Scientist: The binder covers a patch of strands, loops and helix on the FeoA domain-containing protein from Erysipelotrichaceae. It is an 89-residue minibinder.

Target: MNASEMREQQLCEVIRVHMEEADTKRLFYLGIYEGAIIRLIQKAPLQDPYLFYVQGTHLILRKQDAQRIEVKCL

Starting binder: GSKEVLEEMLKEALKEEEKATIKKSSEDFRFILSAERDEDDPDIVDYSFKAFKKGGKEEDPLLEIVAYRVPITPEELAEIFLSFVKKQQ

Predicted structure:
Amino acid sequence: MNASEMREQQLCEVIRVHMEEADTKRLFYLGIYEGAIIRLIQKAPLQDPYLFYVQGTHLILRKQDAQRIEVKCL
Amino acid sequence: GSKEVLEEMLKEALKEEEKATIKKSSEDFRFILSAERDEDDPDIVDYSFKAFKKGGKEEDPLLEIVAYRVPITPEELAEIFLSFVKKQQ
């Protein structure tokens, strides 16, 4: 399951980030890493971009990045 | 209103070839938007957005949002930002 498939308000654990090193490192600093708990707050009307809440921060990601975040929903 | 101010801020930030910080106010809110274009792909933008109640303290924003590598329609992003600002009330 990936983060773009989350339901609104669903809590999931990040299992793996399937991105190039630069993106993976940036997402780590933004709070997205293996074991992090994230919640989908809202999808835009066209289902892109996605608004997440992670570790006290509101974070907007484009769909293609959300699709590369593997999650297990709680 | 506030949506039009946010759209203007986003459009103004996107006219810059480099990093931009825009500050504007609507009747009810103060907004600070920073935008930075990717060095290799100008269609890729990182945003930092803060909203404050008019007269609010700098250390007490209603909302902080980071947007990472978002392809942009200013109208859509403005709607997203405003929807969350209103939820903080």

Colleague: Every structure and outcome here is predicted, not measured. At the start, the binder's fourth strand pairs with the target strand around H58 and I60, with the binder's second helix alongside.

Scientist: Is binding preserved with A to N at position 67, in that fourth strand?

Colleague: No, it's predicted to fall. Alanine rests against target I60, whereas asparagine only grazes L59 and I60. A larger, polar group probably suits this greasy spot poorly.

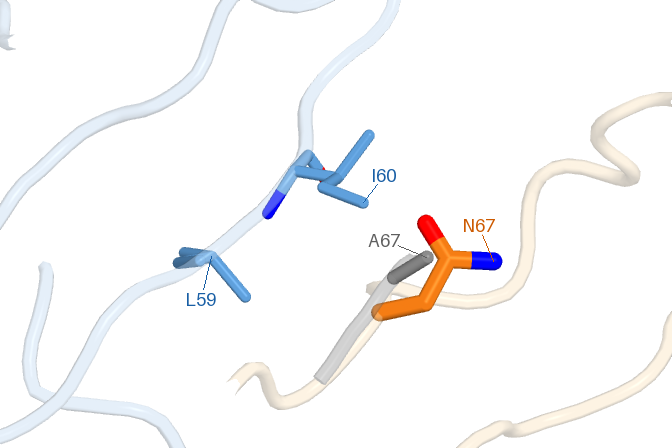
A to N at position 67 near target L59 and I60, with the old side chain gray, the new one orange and target residues blue. Throughout, dashed lines are the polar contacts of just the one model drawn; the description keeps to bonds found in a majority of the models.

Scientist: Does R to M at position 69, in the following loop, preserve, improve or reduce binding?

Colleague: It reduces predicted binding. Methionine touches target M19, D23 and D65 but cannot replace arginine's salt bridge to D23. Binder Y68 also loses its hydrogen bond to D23.

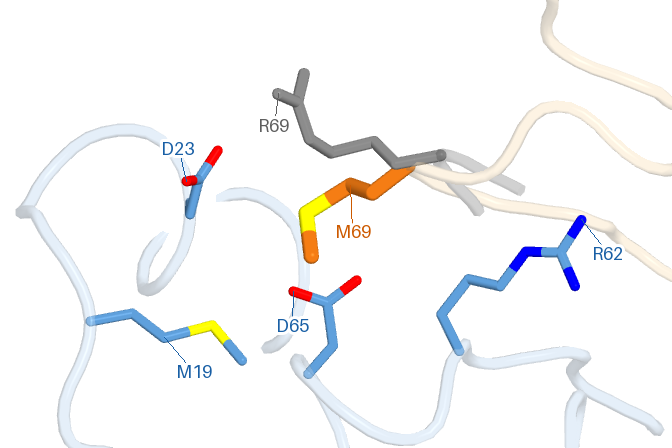
R to M at position 69, with target M19, D23, R62 and D65.

Scientist: Would R to E at position 69 outcompete the incumbent, our best design so far?

Colleague: No, it's expected to lose. Glutamate forms a salt bridge with target R26, but puts negative charge beside D23, which likely turns attraction into repulsion.

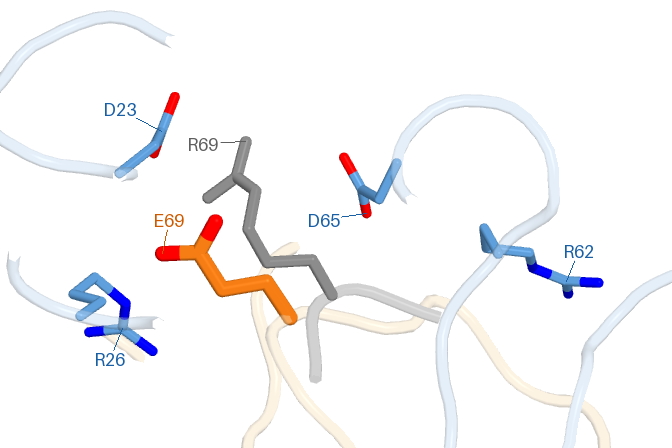
R to E at position 69, with target D23, R26, R62 and D65.

Scientist: Which way does R to D at position 69 push binding?

Colleague: Sharply downward, in the prediction. Aspartate also sits near target D23, and touches R26 without a salt bridge. Binder Y68 loses its hydrogen bonds to target D23 and the I60 backbone, which may deepen the drop.

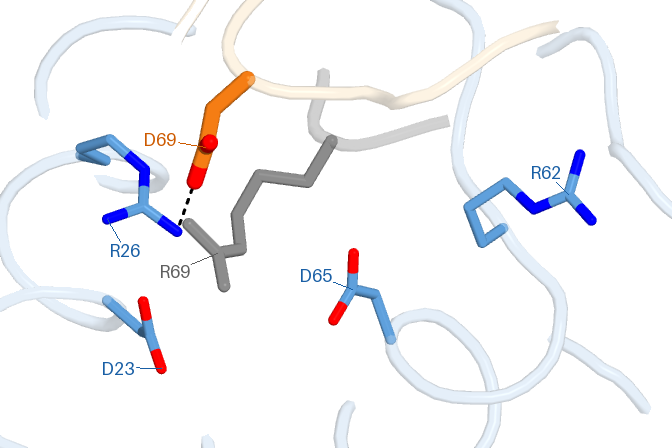
R to D at position 69, with target D23, R26, R62 and D65.

Scientist: Does binding survive A to L at position 67?

Colleague: No, predicted binding drops steeply. The variant has no reliable placement on the target. Leucine is hydrophobic like alanine, so I suspect there's too little room against target I60.

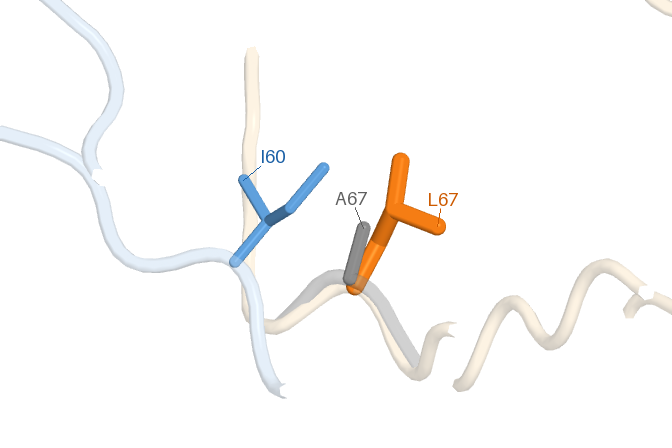
A to L at position 67, with target I60.

Scientist: Is binding better, worse or unchanged after K to L at position 87, in the second helix?

Colleague: About unchanged, as modelled. Lysine only brushes target Q42 and leucine makes no consistent contact, so little seems at stake.

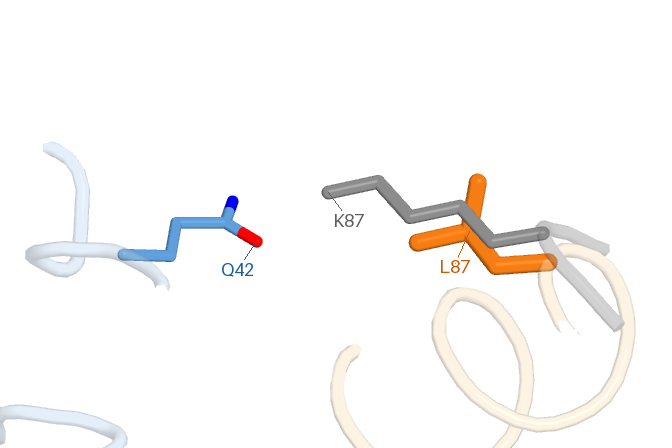
K to L at position 87, with target Q42.

Scientist: Would L to F at position 77, in the same helix, beat the incumbent?

Colleague: No, it's predicted to bind less well. Leucine has no lasting target contact here. Phenylalanine reaches target I60, but binder F81 loses its hold there, so the new ring may displace a useful neighbor.

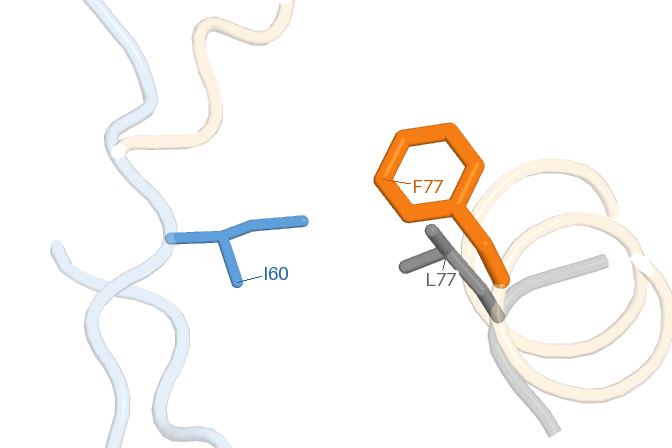
L to F at position 77, with target I60.

Scientist: Where does Y to H at position 68, in the fourth strand, take binding?

Colleague: Downward, by prediction. Histidine keeps the backbone pairing with target I60 and the packing on R26, L30 and L61. It loses tyrosine's hydrogen bond to D23 and contact with L27, presumably because it's shorter. New salt bridges elsewhere don't compensate.

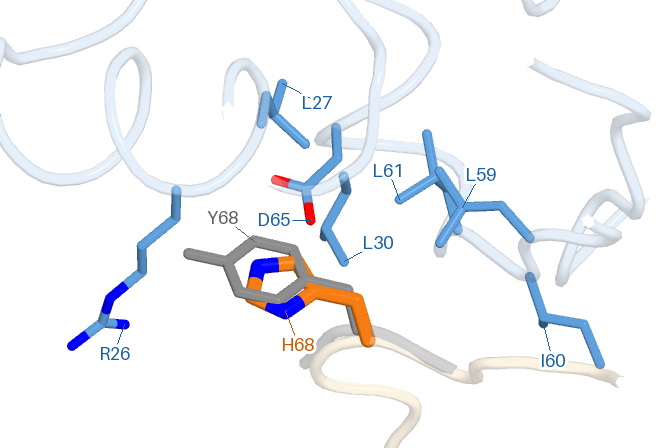
Y to H at position 68, with target R26, L27, L30, L59, I60, L61 and D65.

Scientist: Is binding preserved with I to L at position 44, in the third strand?

Colleague: Preserved and improved, the prediction says, so this becomes the incumbent. Isoleucine hardly reaches target R62, while leucine settles against it and binder P71 loses that contact. Branching farther from the backbone may fit arginine's long side chain better.

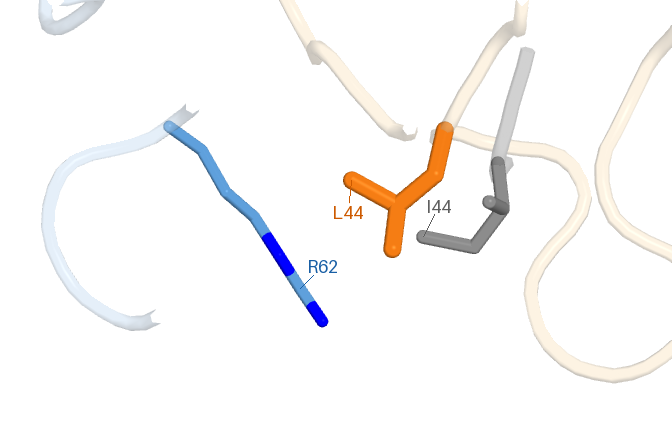
I to L at position 44, with target R62.

Scientist: Does I to L at position 80, in the second helix, help, hurt or do neither?

Colleague: It improves predicted binding and is carried forward. In the incumbent, isoleucine just skims target I60; leucine lies against both Q42 and I60. Binder V70 and E76 gain contacts with target P49 and L46, respectively, and binder S83 hydrogen-bonds to Q42. The helix seems to seat more closely.

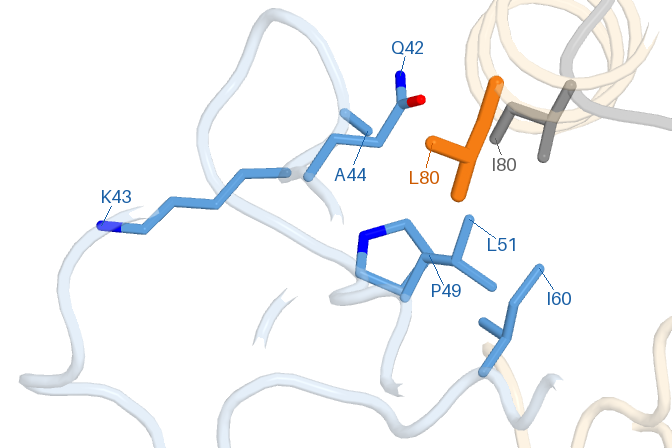
I to L at position 80, with target Q42, K43, A44, P49, L51 and I60.

Scientist: Would Y to G at position 68 outcompete that design?

Colleague: No, it's expected to lose badly. The ring's packing on target R26, L27, L30 and L61 disappears, leaving a backbone hydrogen bond to R26. Binder positions 66 and 68 both stop pairing with target I60, suggesting that tyrosine anchors the strand.

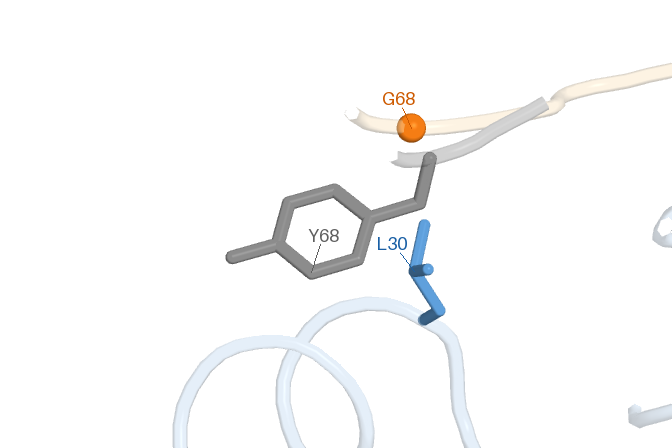
Y to G at position 68, with target L30 and the old binder overlaid on the new pose.

Scientist: In which direction does A to R at position 67 move binding?

Colleague: Far downward, as computed. Alanine's fit against target I60 gives way to no dependable arrangement of the complex. All three larger replacements fare worse, which points to limited space.

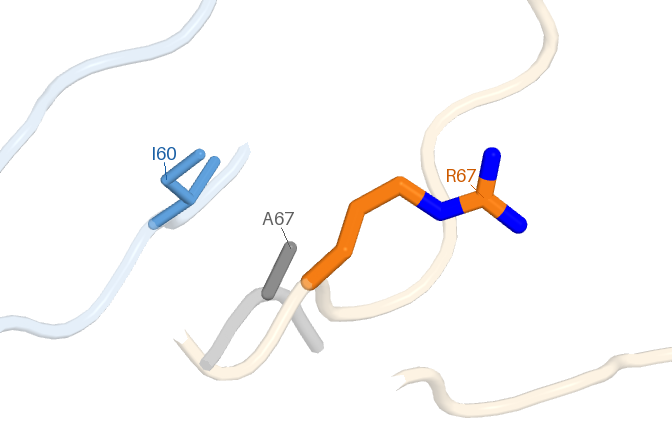
A to R at position 67, with target I60.

Scientist: Does binding hold with F to Y at position 84, in the second helix?

Colleague: Yes, it's predicted to be essentially preserved, and the incumbent stays. Both rings lie against target I41, L51 and H58. Tyrosine adds a hydrogen bond to H58, whose benefit may be offset by taking the hydroxyl out of water.

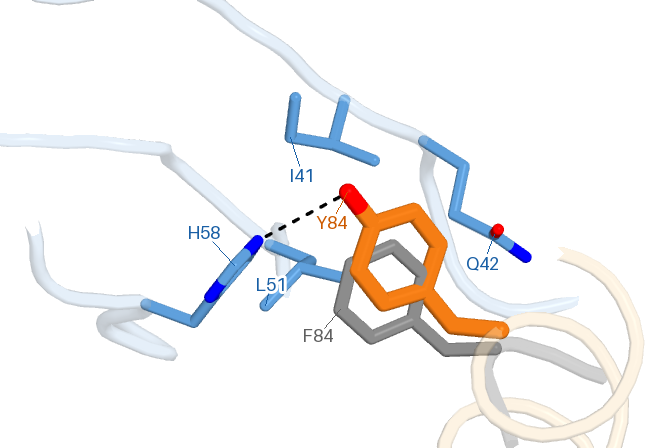
F to Y at position 84, with target I41, Q42, L51 and H58.

Scientist: Is binding preserved, improved or reduced by R to I at position 69?

Colleague: Greatly reduced, in the model. The binder shifts, isoleucine lands on target L27, L30 and L61, and binder V66 stops pairing with target I60. Every replacement here loses the D23 salt bridge, a likely common cost.

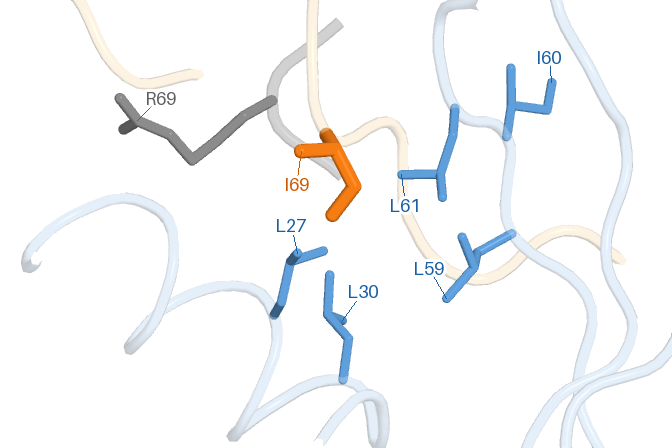
R to I at position 69, with target L27, L30, L59, I60 and L61 and the old binder overlaid on the new pose.

Scientist: Would L to A at position 63, in the fourth strand, outdo the incumbent?

Colleague: Yes, it's predicted to, and it's kept. Neither the incumbent's leucine nor the alanine touches the target consistently. Binder L80 gains target P49 and binder K87 loses a hydrogen bond to Q42, but the contacts don't clearly explain the improvement.

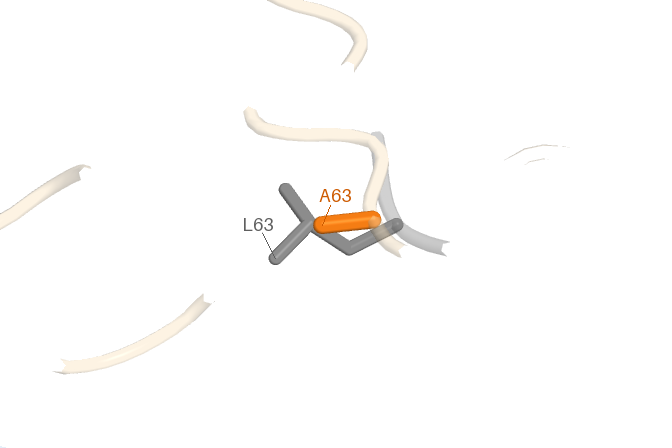
L to A at position 63, with no target residue near enough to draw.

Scientist: Which way does E to R at position 76, in the second helix, push binding?

Colleague: Nowhere much; predicted binding stays put, as does the incumbent. Both residues rest on target P45 and L46, and the hydrogen bond moves from the target's L46 backbone to that of D48. A long side chain of either charge seems to serve.

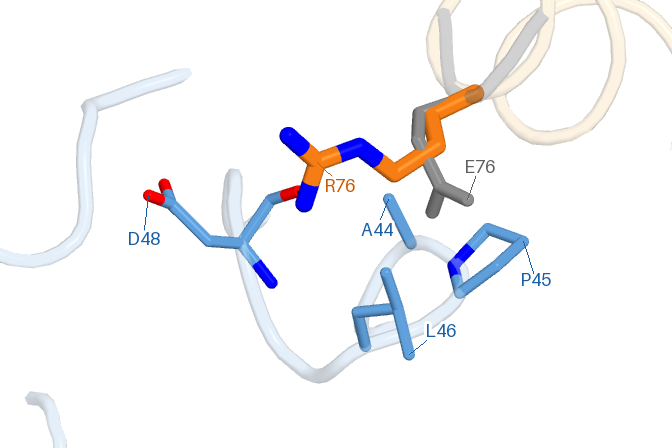
E to R at position 76, with target A44, P45, L46 and D48.

Scientist: Which design comes out best overall?

Colleague: The one combining I to L at positions 44 and 80 with L to A at position 63. It's predicted to bind far better than the start, with a confidently modelled interface.

Final binder: GSKEVLEEMLKEALKEEEKATIKKSSEDFRFILSAERDEDDPDLVDYSFKAFKKGGKEEDPLAEIVAYRVPITPEELAELFLSFVKKQQ

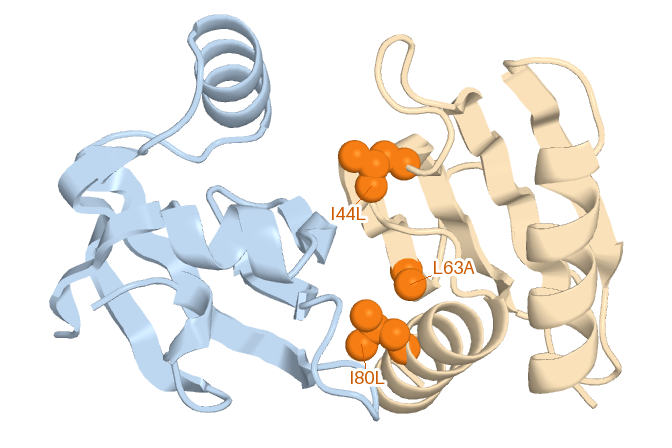
The final complex, with the target pale blue, the binder pale orange and side chains that differ from the start as orange spheres.

Scientist: So what does this target want from a binder?

Colleague: The predictions favor a strand that pairs with target H58 and I60 through binder V66 and Y68. Position 67 should stay small. Tyrosine at 68 covers target R26, L27, L30 and L61 and hydrogen-bonds to D23, while arginine at 69 supplies D23 with a positive partner.

Around that strand, they favor leucine at 44 against target R62, leucine at 80 against target Q42, P49 and I60, and an aromatic ring at 84 over target I41, L51 and H58. Alanine is preferred to leucine at 63, for unclear reasons, and positions 76 and 87 tolerate the changes tried. They argue against bulk at 67, a smaller residue at 68, an acidic or hydrophobic one at 69, and phenylalanine at 77.